# Tuning an antibody against a RelE/ParE family toxin

The target is a bacterial type II toxin-antitoxin system RelE/ParE family toxin: MKVEYHPAVEKELREIIKYYNGCAAGLGSDFLVEFEKQVASIISNPFLWVEIEKGVRRTLLRRFPYVIYFRIVNPGLLRITVVKHQRRHPRFGRR

The starting antibody Fv, with heavy (HC) and light (LC) chains each numbered sequentially: VH: QVQLQQSGTELKKPGASVKISCKATGYTFTNYEIEWIKQRPGHGLEWIGEIMPANGITNYNENFKGKATFTANTSSNTVYMQLSSLTSEDSAVYYCARYDIDDAKTYWGQGTLVTVSA VL: DIVMTQSQKFMSTSVGDRVSVTCKASQNIDDELAWYQEKPGQSPKTLIYSATSRASGVPDRFTGSASGTDFTLTITNVQSEDLAEYFCQQVDDFVLTFGGGTKLEIK

Co-folded model of the target and the binder:
């Protein structure tokens, strides 16, 4: 299964990593490691998470209060659409 | 069902400290932040800060740095806020709260009254 | 920190009226704003999230709106049980902040 990222996710990751590195050295890297592990979990069983809106699914990170939103575009393609704090309510649109 | 149960009323003298507990039930404790809010008559609601139990990372409002300290015990699903060097300005009701992503509501504890008087 | 300003500290109205509580953010926060209701003797409750979305169980006479950094909670057909203090909160930043609150009194 191929994984693509919406362009906004790169900016979101940079902002989150910058925040956590300001909290403690290396904490931004810890966030990124957990993010990548969770993406791997999505790839291994993407239907494990139920839809919250038509076509949109989400998963919580274990150690950080952040959510990965994603779509199963087709049987071979997964799209990571949003990475945001649990309190933020993203607008998905065409993402 | 999400419940946040706070410790009881505290009566303290100036210069003392106090530690308020907030026991969480009805959800996966380590997945969600707990935040703390101060309420004094005439001052509305003031966000003190928050703690992520899974990693212990805290985030404080600048006005409460040095005043408030958060800790969490993941064995007992309990967070704590300690207030140091108490003054009459610290007399307030203090709430713990947790945002629920599923219904987009914040769930509040019942509040803990702290009274500081000579 | 993002400053949230509720310039109206106190408002008085009558049953059946329409009132608007305002809140201004010191910078762009998109729609990352919540409104809370605190009735006497009760903990605050969520009324509105995402600036315009009603929380479950909230009557449709409560509506939220936004224009730039100006946010409004409108209560139509005010009822006696709407006696409360109303707070806005921004949730855009890593440090959250509340408005100073607006007390609504019902004649």
């Amino acid at each position: 299964m191929k994984v693509e990222y919406h362009p906004a996710v790169e900016k979101e990751l940079r902002e989150i990593i910058k925040y956590y590195n300001g909290c403690a050295a290396g904490l931004g890297s810890d966030f990124l490691v957990e993010f990548e592990k969770q993406v791997a979990s999505i790839i291994s069983n993407p239907f494990l998470w139920v839809e919250i809106e038509k076509g949109v699914r989400r998963t919580l990170l274990r150690r950080f209060p952040y959510v990965i939103y994603f779509r199963i575009v087709n049987p071979g393609l997964l799209r990571i659409t949003v990475v945001k704090h649990q309190r933020r309510h993203p607008r998905f649109g065409r993402r | 069902q999400v419940q946040l149960q706070q410790s009881g009323t505290e009566l303290k003298k100036p210069g003392a400290s106090v530690k308020i507990s907030c026991k969480a039930t009805g959800y996966t404790f380590t997945n969600y932040e707990i935040e703390w809010i101060k309420q004094r008559p005439g001052h509305g609601l003031e966000w003190i800060g928050e703690i992520m139990p899974a990693n212990g990372i805290t985030n404080y409002n600048e006005n409460f740095k040095g005043k408030a300290t958060f800790t969490a015990n993941t064995s007992s699903n309990t967070v704590y806020m300690q207030l140091s060097s108490l003054t009459s300005e610290d007399s307030a009701v203090y709430y713990c709260a947790r945002y629920d992503i599923d219904d987009a509501k914040t769930y509040w504890g019942q509040g803990t009254l702290v009274t500081v008087s000579a | 920190d993002i400053v949230m300003t509720q310039s109206q500290k106190f408002m008085s109205t009558s049953v059946g009226d329409r009132v608007s509580v305002t809140c201004k953010a010191s910078q762009n926060i998109d729609d990352e704003l919540a409104w809370y209701q605190e009735k006497p003797g009760q903990s605050p409750k969520t009324l509105i999230y995402s600036a315009t979305s009603r929380a479950s169980g909230v009557p449709d006479r409560f509506t939220g709106s936004a224009s730039g950094t100006d946010f409004t909670l409108t209560i139509t057909n005010v009822q006696s049980e709407d006696l409360a203090e109303y707070f806005c909160q921004q949730v855009d930043d890593f440090v959250l902040t509340f408005g100073g609150g607006t007390k609504l009194e019902i004649k």

All structures and outcomes here are computed predictions, untested by experiment.

## Trial 1: HC I57→T

Q: What's the likely effect of HC I57→T?

A: Likely no real change in binding. HC I57, in CDR-H2, rests against target L27, while the smaller threonine only grazes L27 and Y20. That hydrophobic contact seems to contribute little, and the starting design remains the incumbent.

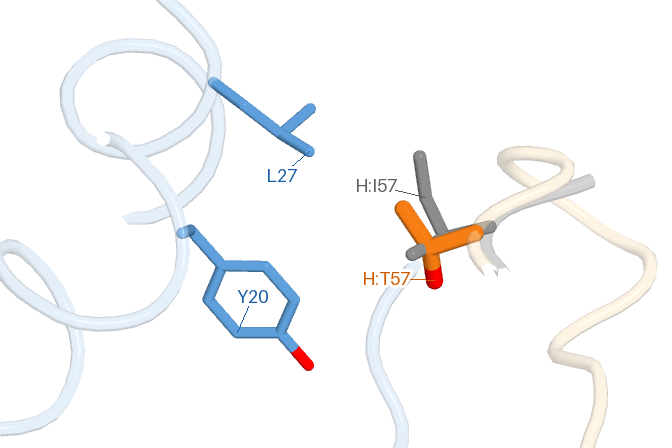
HC I57→T near target Y20 and L27, with the old side chain gray, the new one orange and target residues blue. Dashes in these pictures mark polar contacts in a single prediction; the text counts only contacts that most of the models share.

## Trial 2: HC M52→F

Q: Is predicted binding stronger or weaker with HC M52→F?

A: Neither; about equal. In CDR-H2, phenylalanine covers the same target stretch as methionine: R63, F64 and P65. HC I57 picks up target Y20, while HC A54 loses target R63. Either nonpolar side chain appears to serve, so methionine stays.

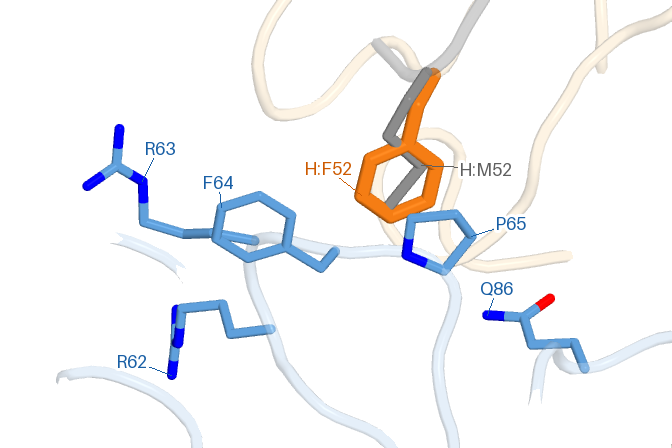
HC M52→F with target R62, R63, F64, P65 and Q86.

## Trial 3: HC M52→R/N55→S/I57→Y and LC L96→E

Q: What is the net effect of HC M52→R/N55→S/I57→Y with LC L96→E?

A: A predicted net loss in binding. HC R52 adds hydrogen bonds to target Q86 and the backbone of L61 and R62. HC S55 keeps the bond to target R63's backbone, HC Y57 reaches target F64, and LC E96 forms a salt bridge with target R87.

However, HC E33 loses its hydrogen bond to target H85, and HC Y32 and A54 lose packing. Burying new charges may cost more than their bonds repay, but no single mutation can be blamed. None is kept.

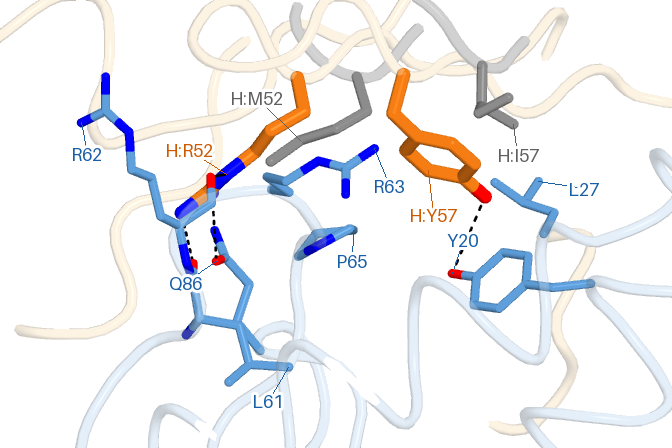
HC M52→R/I57→Y with target Y20, L27, L61, R62, R63, P65 and Q86.

## Trial 4: HC N31→A

Q: What's the likely effect of HC N31→A?

A: Likely a gain in binding. This CDR-H1 residue hydrogen-bonds to target Q86 through its backbone, which alanine does just as well. The unchanged contacts don't explain the gain, but this variant becomes the incumbent.

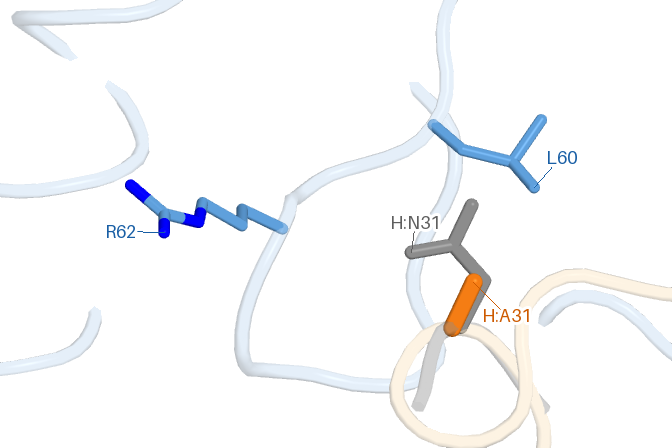
HC N31→A beside target L60 and R62.

## Trial 5: HC E33→Q/M52→D/Y99→T and LC D31→W

Q: Does HC E33→Q/M52→D/Y99→T with LC D31→W make predicted binding stronger or weaker?

A: Much weaker, and the variant cannot be placed reliably on the target. In the incumbent, HC E33 and LC D31 pair with target R87 and R91. HC M52 covers target R63 to P65, and HC Y99 lies against target Q86, R87 and H89. Removing acids and bulky packing groups together plausibly undermines the site, though their shares are unknown. The incumbent stands.

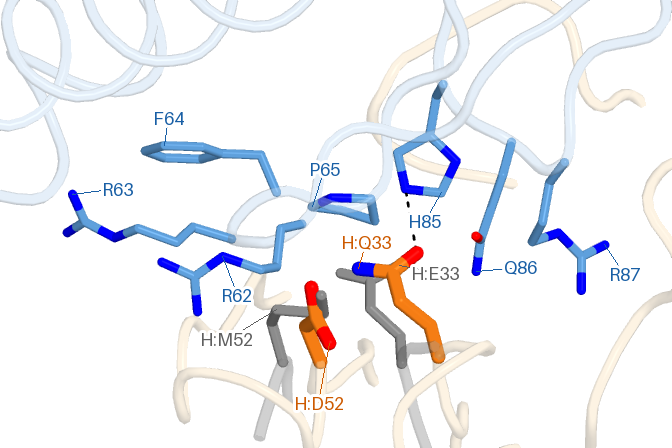
HC E33→Q/M52→D with target R62, R63, F64, P65, H85, Q86 and R87.

## Trial 6: HC A54→D

Q: On balance, what does HC A54→D do?

A: It brings a predicted net loss in binding. Aspartate keeps alanine's contact with target R63 and adds a salt bridge to it, but LC D92 loses a backbone hydrogen bond to target R88. The new ion pair may not repay the cost of stripping water from the charges. Alanine stays.

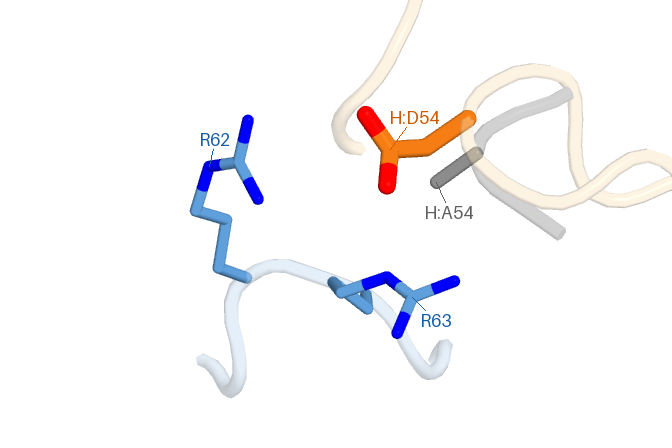
HC A54→D beside target R62 and R63.

## Trial 7: HC E33→T

Q: What's the likely effect of HC E33→T?

A: Likely a loss in binding. In CDR-H1, glutamate touches target P65, hydrogen-bonds to H85 and pairs with R87; threonine keeps only P65. The neighbors rearrange, with HC E35 taking up target R87 and HC E50 switching from R87 to H85. That compensation seems insufficient with threonine, and the mutation is dropped.

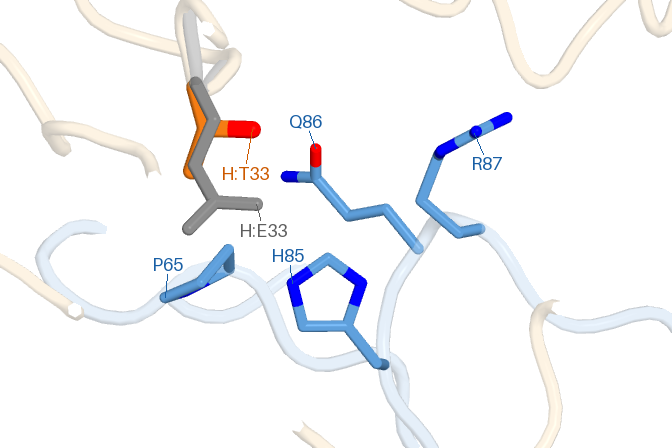
HC E33→T with target P65, H85, Q86 and R87.

## Trial 8: HC E33→A/I57→L/I101→L and LC D92→Y

Q: Stronger or weaker: what is predicted for HC E33→A/I57→L/I101→L with LC D92→Y?

A: Stronger. HC A33 gives up glutamate's bonds but still touches target P65 and gains a backbone hydrogen bond to Q86. HC L57 reaches target F64 as well as L27, and HC L101 retains target R58, V67 and Q86. LC Y92 merely brushes target R88, giving up aspartate's salt bridge and backbone bond.

Elsewhere, HC E50 bonds to target H85, HC N59 meets target Y19, and LC E32 pairs with target K84, although some packing on target R63 and H89 goes. Credit cannot be divided, but the two replaced acids are evidently dispensable in this combination. All four mutations enter the incumbent.

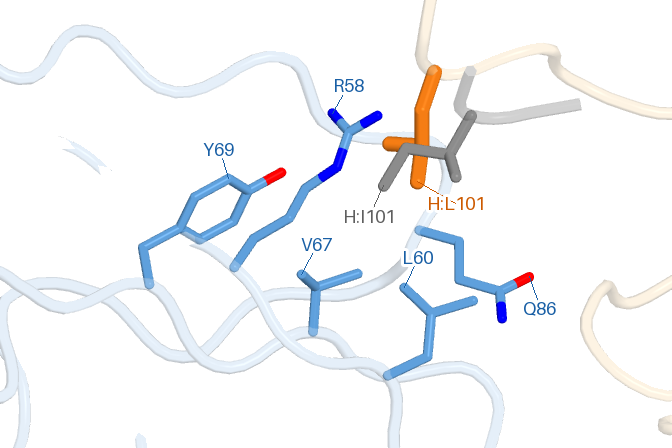
HC I101→L with target R58, L60, V67, Y69 and Q86.

## Trial 9: HC A31→N

Q: What is the net effect of restoring asparagine with HC A31→N?

A: No net effect on predicted binding. The backbone bond to target Q86 persists, and asparagine adds contact with target L60. Alanine's earlier advantage may depend on the surrounding sequence, but it stays in place.

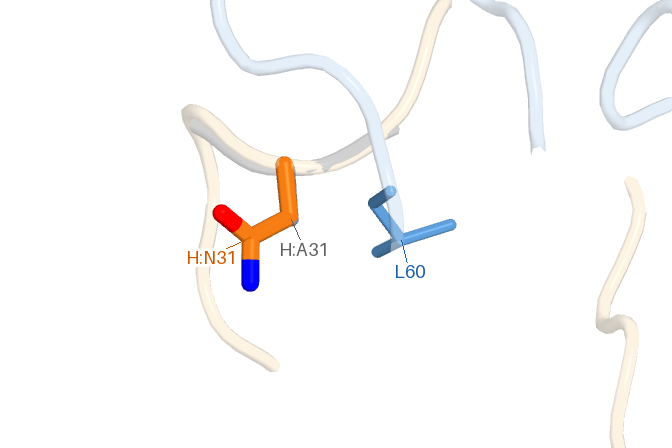
HC A31→N beside target L60.

## Trial 10: HC L101→F/D102→A and LC S50→D/L96→I

Q: What's the likely effect of HC L101→F/D102→A with LC S50→D/L96→I?

A: Likely a loss in binding. In CDR-H3, HC F101 adds contact with target L60, but HC A102 forfeits the salt bridge to target R58. LC D50 trades a backbone bond to target R91 for a hydrogen bond and packing with H89, while LC I96 stays against target R87. The missing salt bridge is a reasonable suspect, though it is never tested alone. The set is discarded.

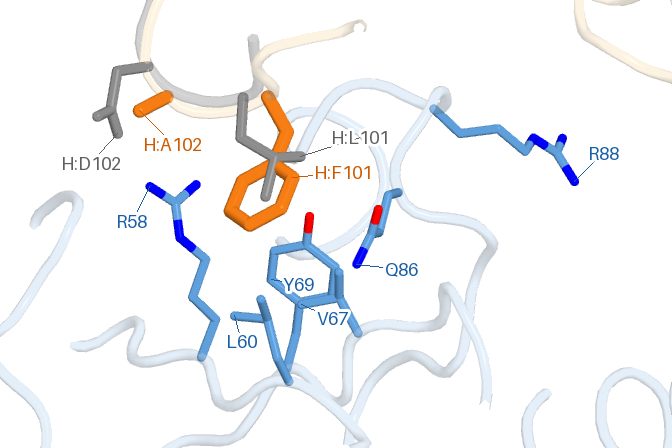
HC L101→F/D102→A with target R58, L60, V67, Y69, Q86 and R88.

## Trial 11: HC A104→N

Q: Should we expect stronger or weaker binding from HC A104→N?

A: Neither; the prediction is about equal. Both residues only skim target H89, so this CDR-H3 position seems too peripheral for the amide to help. Alanine remains.

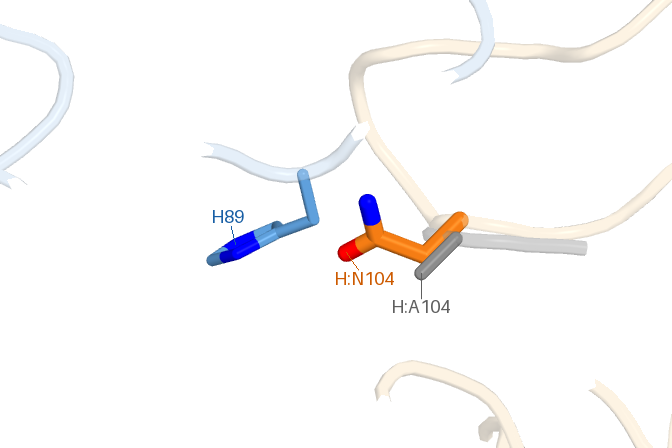
HC A104→N near target H89.

## Trial 12: LC S50→T

Q: What does LC S50→T do overall?

A: It has no net effect on predicted binding. Threonine preserves this CDR-L2 residue's backbone bond to target R91 and adds contact with H89. One extra methyl group apparently buys too little to matter, and serine stays.

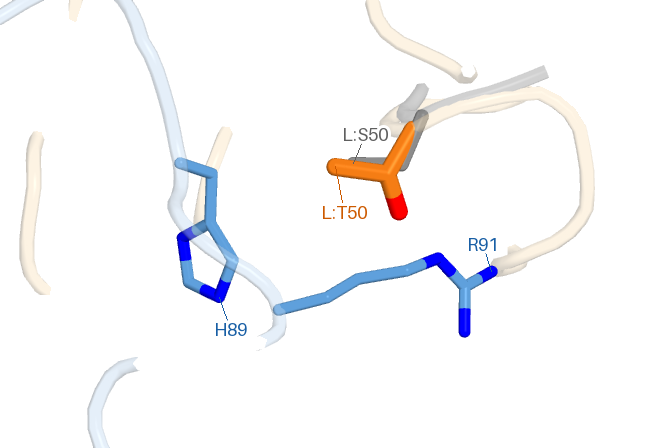
LC S50→T with target H89 and R91.

## Trial 13: HC A54→Q

Q: What's the likely effect of HC A54→Q?

A: Likely no real change in binding. HC A54 now sits against target R62, as does glutamine, and LC F94 gains contact with target E15. A longer neutral side chain seems tolerated here without being useful. The incumbent is unchanged.

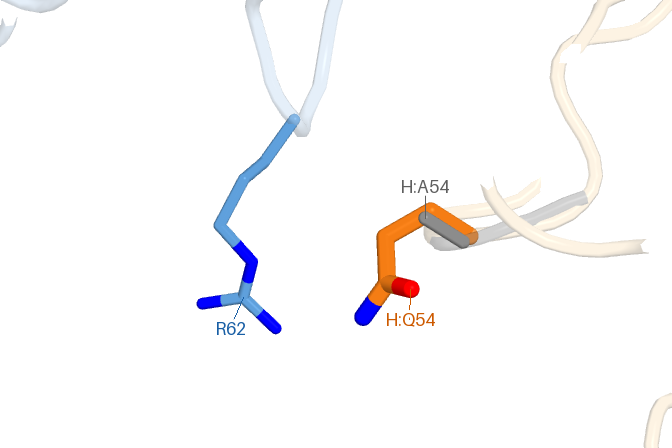
HC A54→Q beside target R62.

## Trial 14: HC E35→S/E50→Y and LC Y92→H/F94→Y

Q: Is binding predicted to be stronger or weaker with HC E35→S/E50→Y and LC Y92→H/F94→Y?

A: Far weaker, with no trustworthy binding geometry. In the incumbent, HC E35 and E50 both form salt bridges with target R87, and HC E50 also bonds to target H85. LC F94 lies against target I16 and Y19, while LC Y92 hardly reaches target R88. Stripping R87 of its acidic partners is a plausible cause, though the LC mutations may contribute. None carries forward.

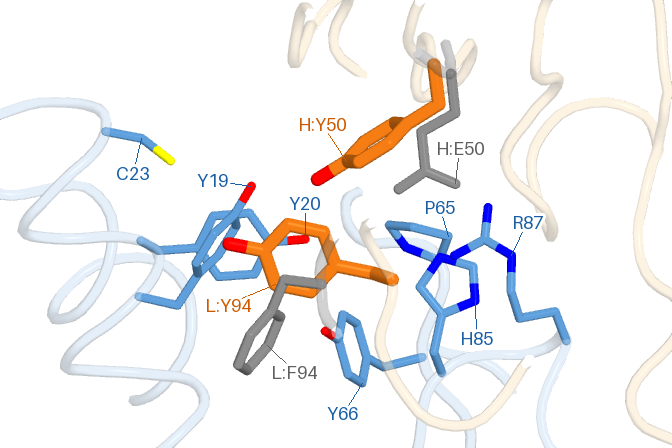
LC F94→Y and HC E50→Y, overlaid on the incumbent's pose, with target Y19, Y20, C23, P65, Y66, H85 and R87.

## Trial 15: LC L96→P

Q: What is the net effect of LC L96→P?

A: A predicted net gain in binding. Proline, like leucine, sits against target R87, so the changes lie elsewhere. Nearby in CDR-L3, LC Y92 gains a backbone bond to target R88 and LC F94 reaches target E15. HC M52 also regains target R63.

Against that, HC N55 and LC S50 lose hydrogen bonds to target R63 and R91, respectively, and LC E32 loses packing on target R88. Proline restricts backbone motion and may hold CDR-L3 in a favorable shape. It joins the incumbent.

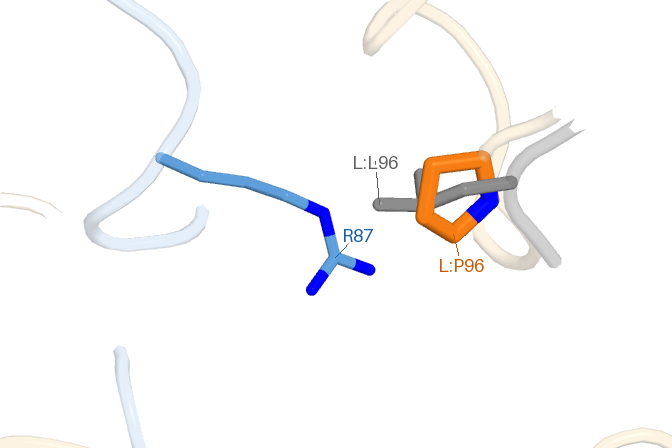
LC L96→P beside target R87.

## Trial 16: HC L101→W

Q: What's the likely effect of HC L101→W?

A: Likely no real change in binding. Tryptophan keeps target R58 but exchanges L60, V67 and Q86 for target I52 and H89. HC Y99 loses packing on target Q86 and bonds to H89, and LC S50 recovers its bond to target R91. The trades appear to cancel, so leucine stays.

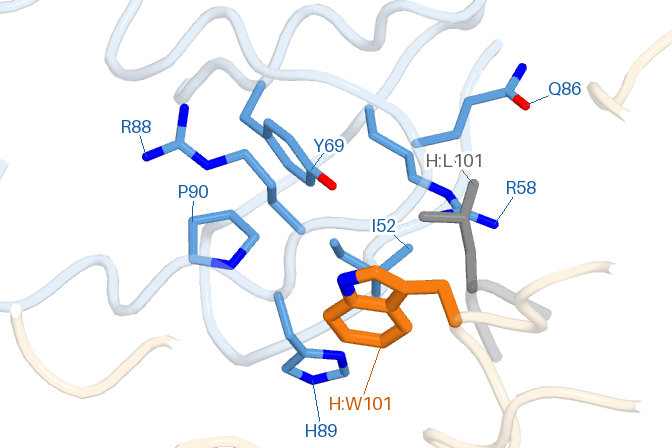
HC L101→W with target I52, R58, Y69, Q86, R88, H89 and P90.

## The final design

The best design is the trial 15 variant, carrying HC N31→A/E33→A/I57→L/I101→L and LC D92→Y/L96→P. It is predicted to bind far better than the start, with a confidently modelled interface.

Its sequence: VH: QVQLQQSGTELKKPGASVKISCKATGYTFTAYAIEWIKQRPGHGLEWIGEIMPANGLTNYNENFKGKATFTANTSSNTVYMQLSSLTSEDSAVYYCARYDLDDAKTYWGQGTLVTVSA VL: DIVMTQSQKFMSTSVGDRVSVTCKASQNIDDELAWYQEKPGQSPKTLIYSATSRASGVPDRFTGSASGTDFTLTITNVQSEDLAEYFCQQVYDFVPTFGGGTKLEIK

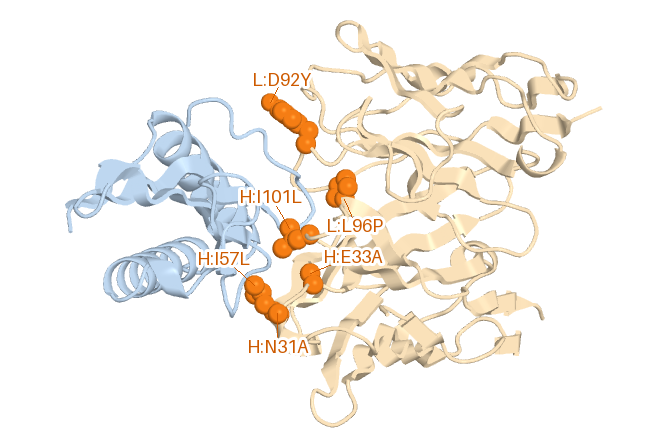
The final complex, with the target pale blue, the binder pale orange and side chains that differ from the start as orange spheres.

## What this target wants from a binder

The predictions favor well-placed acids facing a basic surface. Target R87 is central, paired with HC E35 and E50 and flanked by HC Y99, LC V91 and LC P96. HC D102 meets target R58, LC D31 meets target R91, and LC E32 meets target K84 and R88. Support for these acids comes from contacts and combined mutations rather than isolated tests.

Around them, the predictions favor nonpolar packing: methionine or phenylalanine at HC 52 over target R63 to P65, leucine or tryptophan at HC 101 near target R58, and LC F94 against the target helix bearing Y19. Alanines at HC 31 and 33 suffice for backbone bonds to target Q86, and proline is preferred to leucine at LC 96. HC 57, HC 104 and LC 50 tolerate the modest single swaps tried.

The predictions argue against aspartate at HC 54, a lone swap to threonine at HC 33, and combinations that remove both of target R87's acidic partners. An added salt bridge alone is no reason to expect tighter binding.